Designing a minibinder against the iron-sulfur cluster insertion protein ErpA

Target, ErpA: MSVLITEKAASEVKRIMEDQKLGEGAFLRVGVTGGGCSGFSYALGFDKGENYDAQADAKHEFHGVPVVVDKKSALYLDGTTVDFYEGIDKRGFTFENPNAVKSCGCGSSFQA

Starting binder: MIFIWFNSRREARRYARLFRRLARRLRNGRRIRVGMLKNLRMVYFRFDERDFREVYRAIRRLLGEDFKKYPVLPVFEN

Predicted structure:
């Protein structure tokens, strides 16, 4: 089980990869990072094949986009959908996880 | 949050210093945190979503023509 990437999000990733000329072997890395008041935040970035570790990483493909999730992050991302929002007010990637517990308190993040 | 990926740790460190100075000049600069993920050569911005346009615009202006060289990834949580 893993993160899901929508077609819209995948299209934006491809556009960035082409515009930035990231080259063959580049992939989208999805994970969670330490930080914030409650411990975890979603993280999204590009990475290269030289940083792929088959023992620590899981490789996926969505809509023609190579995606890598480290196995520890995968535990927290199960059921999470990465989409792309384009509105008048903002433009960027969104994360939605129906299994996550959101707290309105002191800036809590989700916890698996 | 906004993530910016660089080509080396030295480059990311240099820009992190510039971005921290930039953040302090913004209206809500005390609420803007700039950090690094050294293993990924990334700089991140953590801030209140209401400040997104100001922060994003400031990043674009600081990077200038280099904006096209570095992936800049806005991320929102629902």
């Amino acid at each position: 089980m893993s993160v899901l990437i929508t077609e819209k999000a995948a299209s934006e990733v491809k556009r960035i990869m082409e515009d930035q000329k990231l080259g063959e072997g580049a992939f989208l890395r999805v994970g969670v990072t330490g930080g914030g008041c409650s411990g975890f935040s979603y993280a999204l970035g590009f990475d290269k094949g030289e940083n792929y570790d088959a023992q620590a990483d899981a490789k996926h493909e969505f809509h023609g986009v190579p995606v890598v999730v480290d196995k520890k992050s995968a535990l927290y991302l199960d059921g999470t959908t990465v989409d792309f929002y384009e509105g008048i007010d903002k433009r960027g990637f969104t994360f939605e996880n129906p299994n996550a517990v959101k707290s309105c308190g002191c800036g809590s993040s989700f916890q698996a | 949050m906004i993530f910016i990926w660089f080509n080396s740790r030295r480059e990311a460190r240099r820009y992190a210093r510039l971005f921290r100075r930039l953040a302090r000049r913004l209206r809500n600069g005390r609420r803007i945190r700039v950090g690094m993920l050294k293993n990924l050569r990334m700089v991140y911005f953590r801030f209140d979503e209401r400040d997104f346009r100001e922060v994003y615009r400031a990043i674009r202006r600081l990077l200038g023509e280099d904006f096209k060289k570095y992936p800049v990834l806005p991320v929102f949580e629902n």

Every structure and effect on binding described here is a computed prediction, presumably a reasonable guess, and none is measured.

1. The first replacement is F52Y, in the binder's second helix, where Phe52 only grazes the target's Arg91. After F52Y, the binder is predicted to hold the target more tightly than the starting design does. Tyr52 lies against the target's Lys90 and hydrogen-bonds to the backbone of Arg91, while binder Leu40 gains contact with target Arg29. The added hydroxyl probably gives the ring a polar anchor. This variant becomes the incumbent, the best design so far and the basis for the next step.

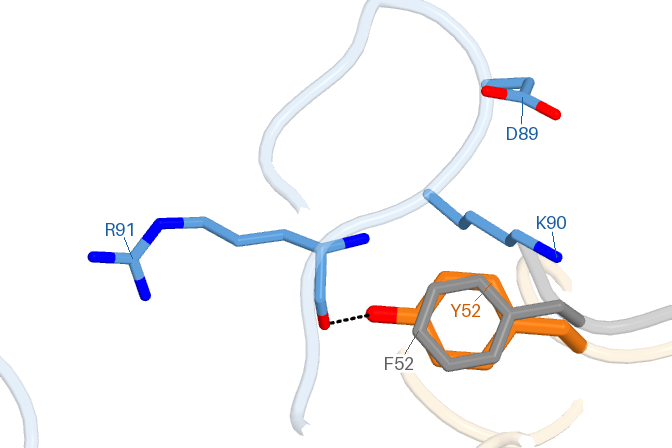
F52Y with target Asp89, Lys90 and Arg91, showing the old side chain in gray, the new one in orange and target residues in blue. In every panel, a dashed line is a polar contact in that particular model; the description keeps to bonds found in a majority of the models.

2. Y52D puts a short, acidic side chain in place of the tyrosine that meets the target's Lys90 and Arg91. With Y52D, predicted binding weakens. The variant cannot be placed on the target with confidence, so its contacts are unknown. Nearby positive charges apparently do not make aspartate a substitute for the ring's reach and surface. Tyr52 stays.

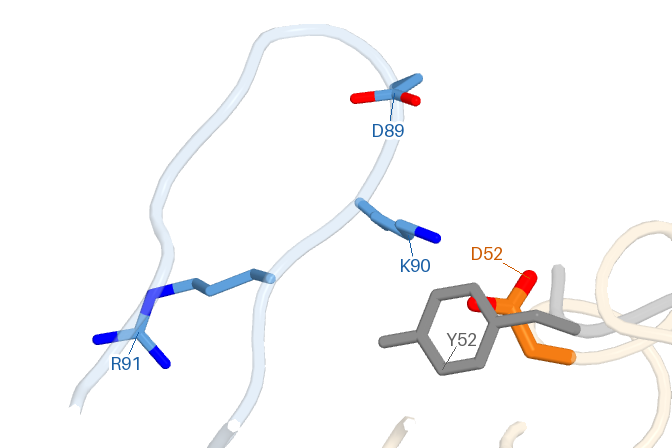
Y52D with target Asp89, Lys90 and Arg91.

3. This step combines W5M, M42Q and P71I, on binder strands 1, 3 and 4. Trp5 contacts the target's Leu22, Phe46 and Asp47 and hydrogen-bonds to the Phe46 backbone. Met42 rests on target Gly45, and Pro71 on target Gln20, Leu22 and Phe46. With all three replacements in place, the target is predicted to be engaged far better than by the incumbent.

Met5 covers target Gly45 and Phe46, Gln42 hydrogen-bonds to the backbone of target Leu44, and Ile71 adds target Ile16 to proline's former partners. Elsewhere, binder Arg41 gains a salt bridge to target Glu50, while binder Leu40, Arg46 and Tyr70 lose contacts. Fuller nonpolar packing and the new hydrogen bond may both help, but no replacement can be credited alone. All three are carried forward.

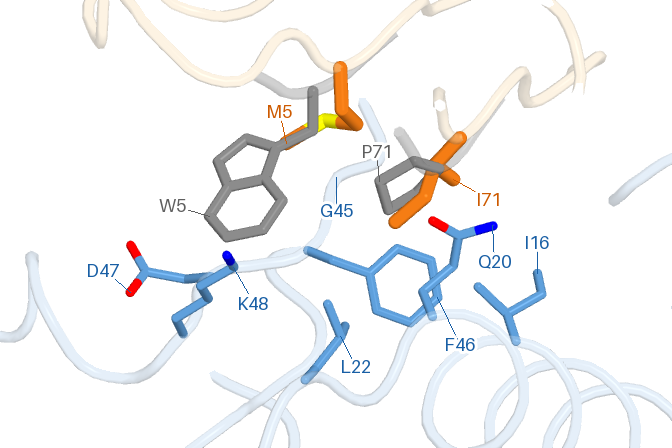
P71I and W5M with target residues including Ile16, Gln20, Leu22 and Phe46.

4. K68D reverses a charge in the binder's third helix, where the backbone of Lys68 hydrogen-bonds to the target's Gln20. The K68D variant keeps its predicted affinity. Asp68 makes the same bond, which needs only main-chain atoms and probably explains the tolerance. The incumbent retains Lys68.

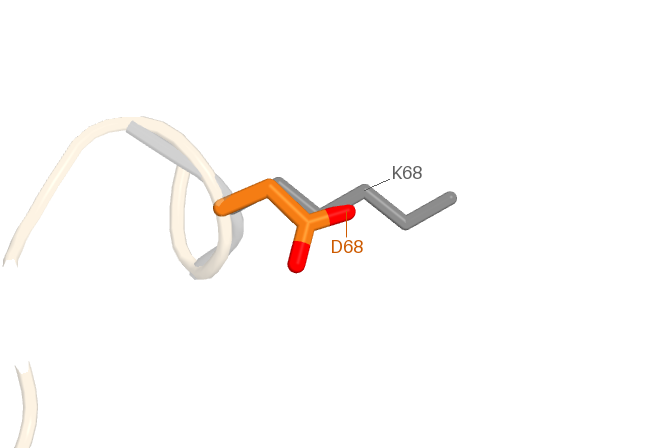
K68D on the binder, with no target residue near enough to draw.

5. L37T shortens a side chain on the binder's second strand that leans on the target's Thr33. This variant is expected to bind about as tightly as the incumbent. Thr37 has no lasting contact with the target, which suggests that the leucine's contact contributes little. The replacement is not adopted.

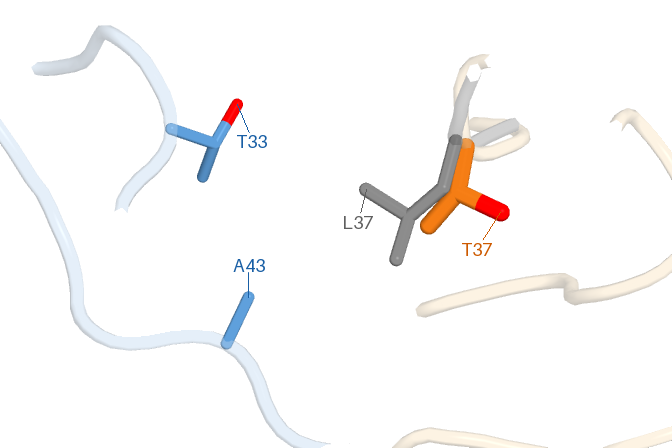
L37T with target Thr33 and Ala43.

6. Y70W enlarges a binder loop residue that just brushes the target's Gln20. After Y70W, the modelled binder holds on about as tightly as the incumbent does. Trp70 is equally peripheral, although binder Arg46 regains contact with target Gly35. The larger ring seems to find no more target surface to cover, and Tyr70 stays.

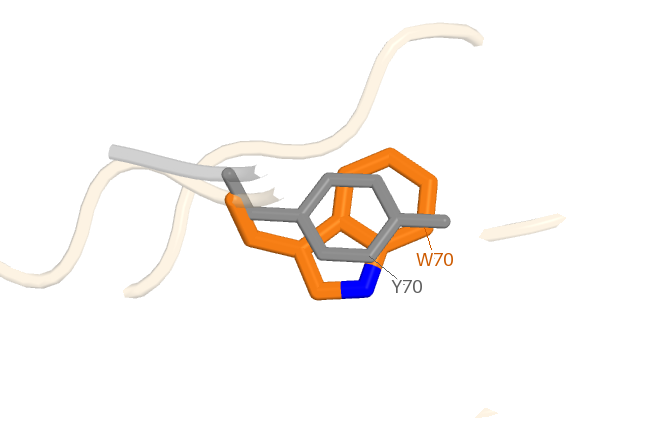
Y70W on the binder, with no target residue within drawing range.

7. L73R introduces a charge on the binder's fourth strand, where Leu73 sits against the target's Leu44 and Phe46. With L73R, computed binding weakens sharply. No reliable bound arrangement emerges. The likely reason is that this nonpolar patch cannot compensate arginine for the water its charged group must shed on burial. Leu73 is kept.

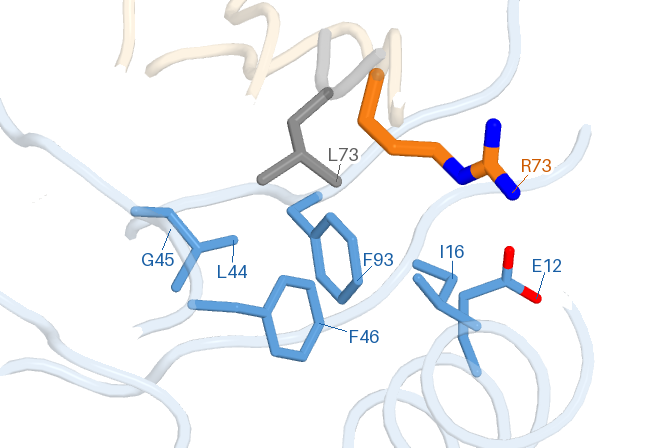
L73R with target residues including Ile16, Leu44, Phe46 and Phe93.

8. M5Q exchanges the binder methionine lying over the target's Gly45 and Phe46 for a polar residue of similar length. With M5Q in place, the target is predicted to be engaged better than by the incumbent. Gln5 hydrogen-bonds to the backbone of target Phe46, as the original tryptophan does. The site seems to reward a partner for that backbone more than it rewards methionine's packing. Gln5 joins the incumbent.

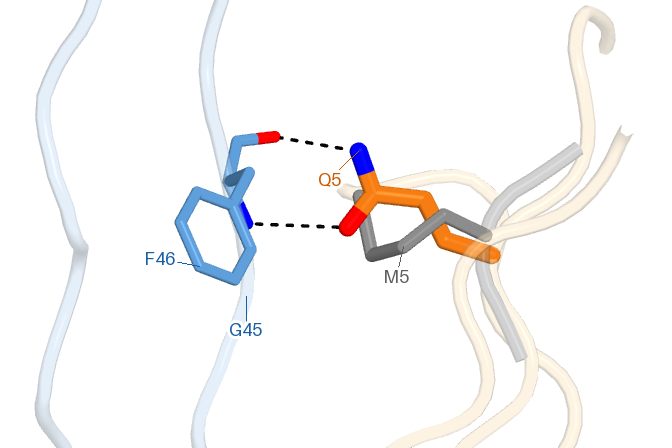
M5Q with target Gly45 and Phe46.

9. F76E alters the binder's fourth strand. The Phe76 ring lies across the target's Lys90, Gly92 and Thr94, and its backbone pairs with target Phe93 and Phe95. The F76E variant loses predicted affinity. Glu76 preserves the pairing and forms a salt bridge with target Lys90, but the ring's contacts vanish, and binder Glu49 stops packing against that lysine. The new charge pair apparently cannot repay the lost packing, so Phe76 stays.

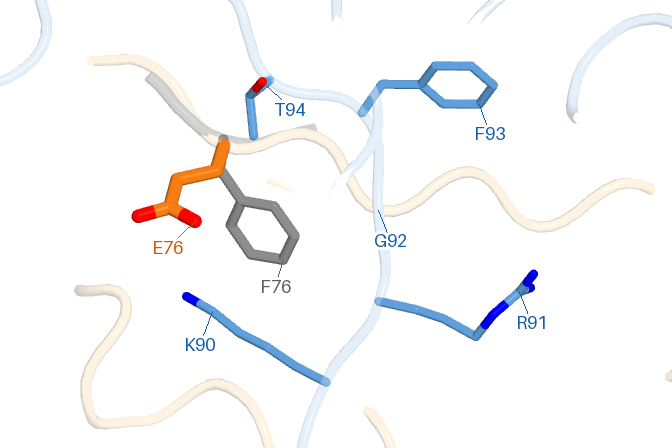
F76E with the target stretch from Lys90 to Thr94.

10. K69Q, E77W and N78F are made together. Binder Lys69 skims the target's Gln20, Glu77 rests on target Tyr42, and the terminal Asn78 touches target Glu96 while pairing with the Phe95 backbone. The triple variant is expected to bind less tightly than the incumbent.

Gln69 remains marginal, Trp77 spreads over target Tyr42, Phe95, Ser109 and Phe110, and Phe78 meets target Thr94 with its backbone pairing intact. Binder Phe76 gains contact with target Arg91, while binder Arg46, Glu49 and Pro74 lose contacts. The cause cannot be isolated, but added aromatic surface is evidently no guarantee of improvement. None of the three is kept.

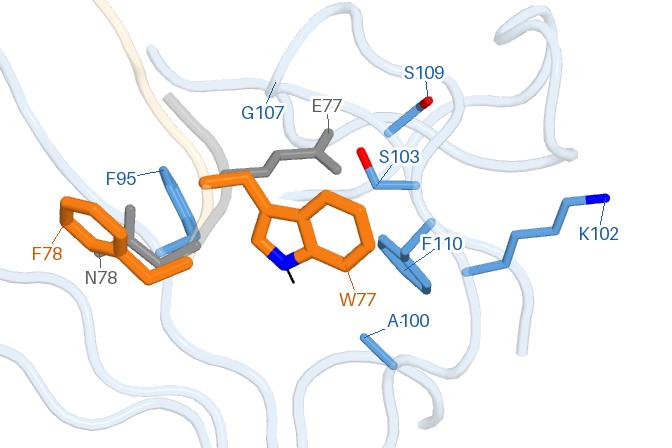
E77W and N78F with target residues including Phe95, Ser109 and Phe110.

11. E77Y changes only the binder glutamate that rests on the target's Tyr42. After E77Y, the predicted hold on the target is about as tight as the incumbent's. Tyr77 contacts target Tyr42, Phe95 and Ser108 and hydrogen-bonds to the Tyr42 backbone. Losses elsewhere may offset these gains: binder Arg46 gives up its bond to target Gly34, and binder Glu49 and Pro74 lose packing. Glu77 remains.

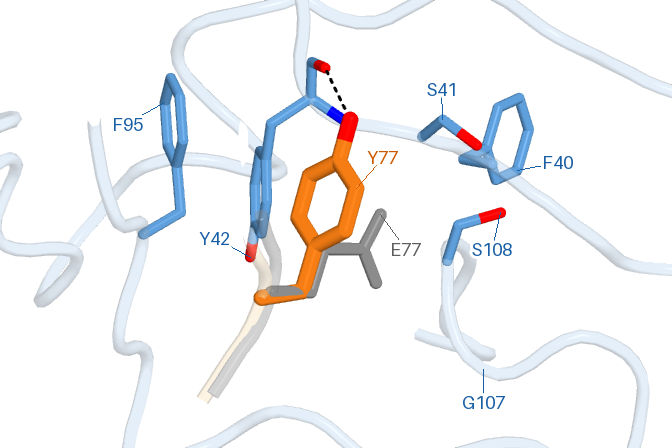
E77Y with target residues including Tyr42, Phe95 and Ser108.

12. M1Y places a ring at the start of the binder's first strand, where Met1 touches the target's Ser41. With M1Y, modelled binding weakens greatly. Tyr1 both touches and hydrogen-bonds to that serine, and binder Leu37 settles against target Thr33. However, binder Arg46 loses its hydrogen bonds to target Gly34 and Ser41, and binder Ile71 parts from target Ile16. Tyrosine may be displacing the arginine from a more useful arrangement. Met1 stays.

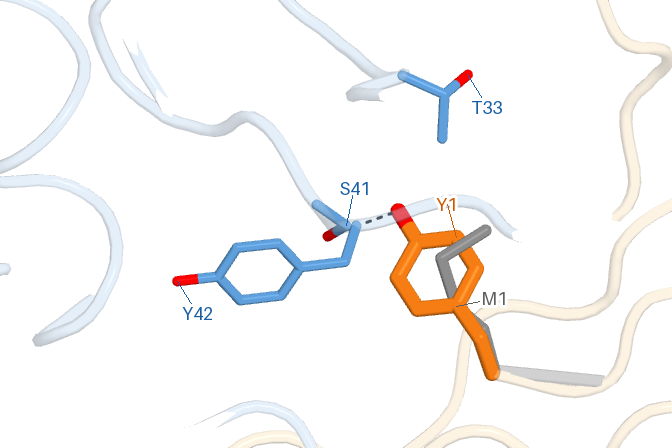
M1Y with target Thr33, Ser41 and Tyr42.

13. This step joins L37W, K68A and K69Y. In the incumbent, Leu37 only brushes the target's Thr33 and Ala43, Lys68 bonds through its backbone to target Gln20, and Lys69 grazes that glutamine. With these replacements in place, the target is predicted to be engaged worse than by the incumbent.

Trp37 reaches target Arg29, Gly31, Thr33, Ala43 and Leu44, while Ala68 and Tyr69 behave like their predecessors. Binder Arg46 loses its bond to target Gly34, and binder Pro74 leaves target Arg91. Those losses also occur in step 11 without a net penalty, so the contacts do not clearly explain the result. The incumbent is unchanged.

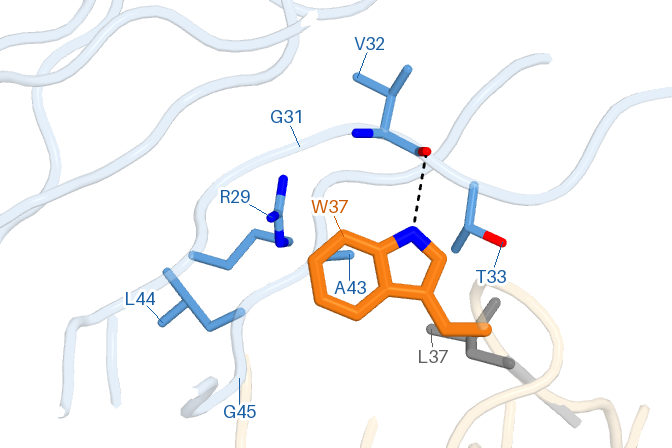
L37W with target residues including Arg29, Gly31, Thr33, Ala43 and Leu44.

14. Q42F, on the binder's third strand, replaces the glutamine that hydrogen-bonds to the backbone of the target's Leu44. The Q42F variant loses computed affinity. Phe42 rests on target Gly45, as the original methionine does, and binder Met1 and Pro74 lose contacts. A phenyl ring cannot supply the amide's hydrogen bond, which probably matters here much as it does at binder position 5. Gln42 is retained.

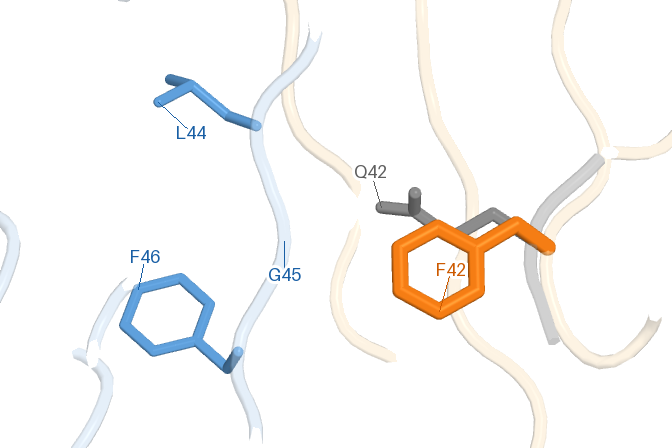
Q42F with target Leu44, Gly45 and Phe46.

15. E49F changes the binder's second helix, where Glu49 lies alongside the target's Lys90 and forms a salt bridge with it. This variant is predicted to bind less tightly than the incumbent. Phe49 finds no stable partner on the target, although binder Phe76 picks up target Arg91. Losing the interaction with the lysine is the likely cost, and Glu49 stays.

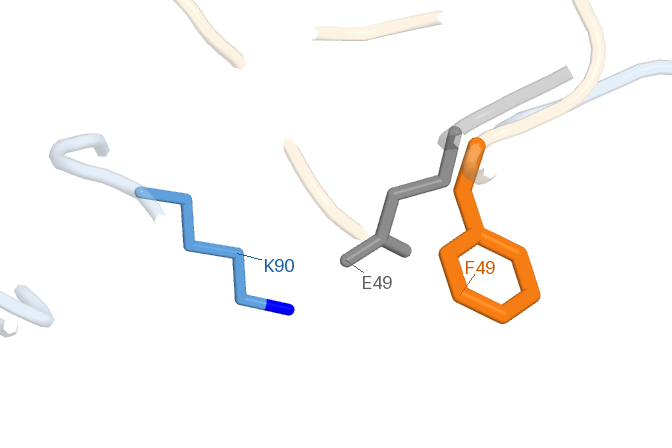
E49F with target Lys90.

16. N78L replaces the binder's terminal asparagine, which touches the target's Glu96 and pairs with the backbone of Phe95. After N78L, the binder is expected to hold on about as tightly as the incumbent does. Leu78 keeps both interactions and adds target Thr94, while binder Arg46 loses its bond to target Gly34. This position probably contributes mainly through its backbone. Asn78 remains.

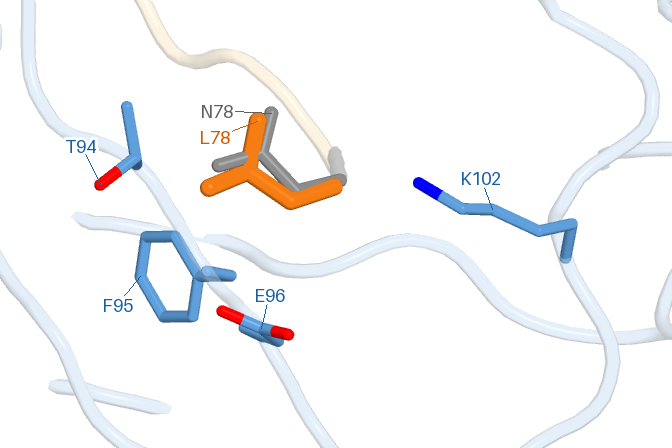
N78L with target Thr94, Phe95, Glu96 and Lys102.

17. R41K, E49Q and E77K change charged binder residues together. Arg41 now only skims the target's Glu50, Glu49 forms its salt bridge with target Lys90, and Glu77 rests on target Tyr42. With these replacements, predicted binding weakens. Lys41 stays marginal, Gln49 scarcely reaches target Lys90, and Lys77 leaves target Tyr42 for glancing contact with Phe95 and Phe110. Packing against target Arg91 passes from binder Pro74 to Phe76. The missing salt bridge is a plausible cause, in line with step 15, but the effects cannot be separated. None is adopted.

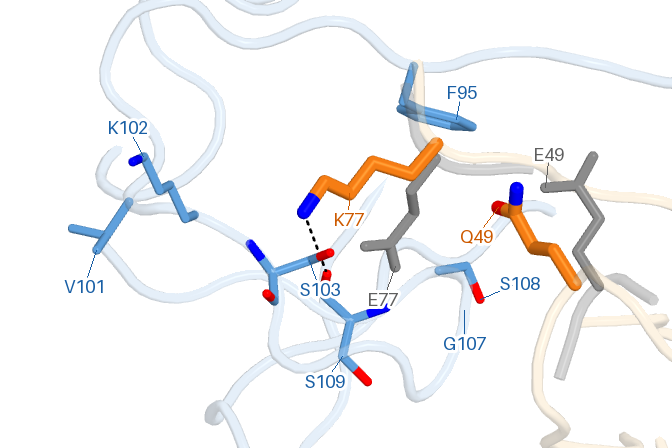
E77K and E49Q with target residues including Phe95, Lys102 and Ser108.

The best design overall comes from step 8. It carries W5Q, M42Q, F52Y and P71I relative to the start and is predicted to bind far better.

Final binder: MIFIQFNSRREARRYARLFRRLARRLRNGRRIRVGMLKNLRQVYFRFDERDYREVYRAIRRLLGEDFKKYIVLPVFEN

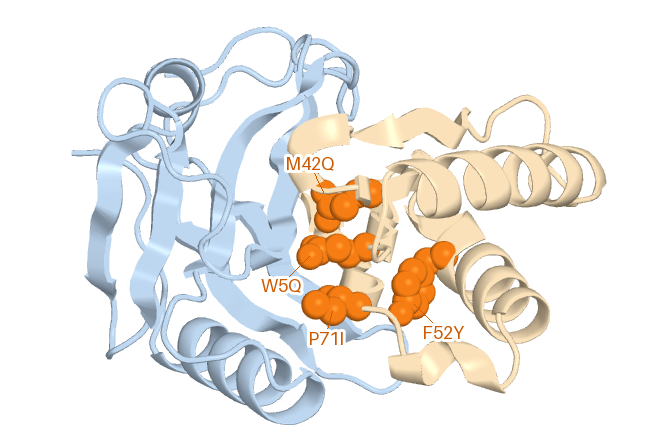
The whole final complex, with the target in pale blue, the binder in pale orange and side chains that differ from the start as orange spheres.

Against ErpA, the predictions favor a binder strand that pairs its backbone, at positions 74, 76 and 78, with the target's Phe93 and Phe95. They favor nonpolar side chains along much of that strand: Ile71 against target Ile16 and Phe46, Leu73 against target Leu44 and Phe46, and the Phe76 ring across target Lys90, Gly92 and Thr94. Binder Val75 also fills this surface, though it is never varied.

Around this core, the predictions favor well-placed polar groups. Glutamines at binder positions 5 and 42 bond to the target backbone at Phe46 and Leu44. Binder Glu49 and Tyr52 offer the target's Lys90 a negative charge and an aromatic ring, while binder Arg46 bonds to target Gly34 and Ser41.

The changes to avoid, on these predictions, are arginine at binder position 73, tyrosine at 1, acids in place of the rings at 52 and 76, and phenylalanine in place of the polar groups at 42 and 49. The single replacements tried at 37, 68, 70, 77 and 78 make little predicted difference, so those positions allow some variation, but added bulk there brings no modelled gain.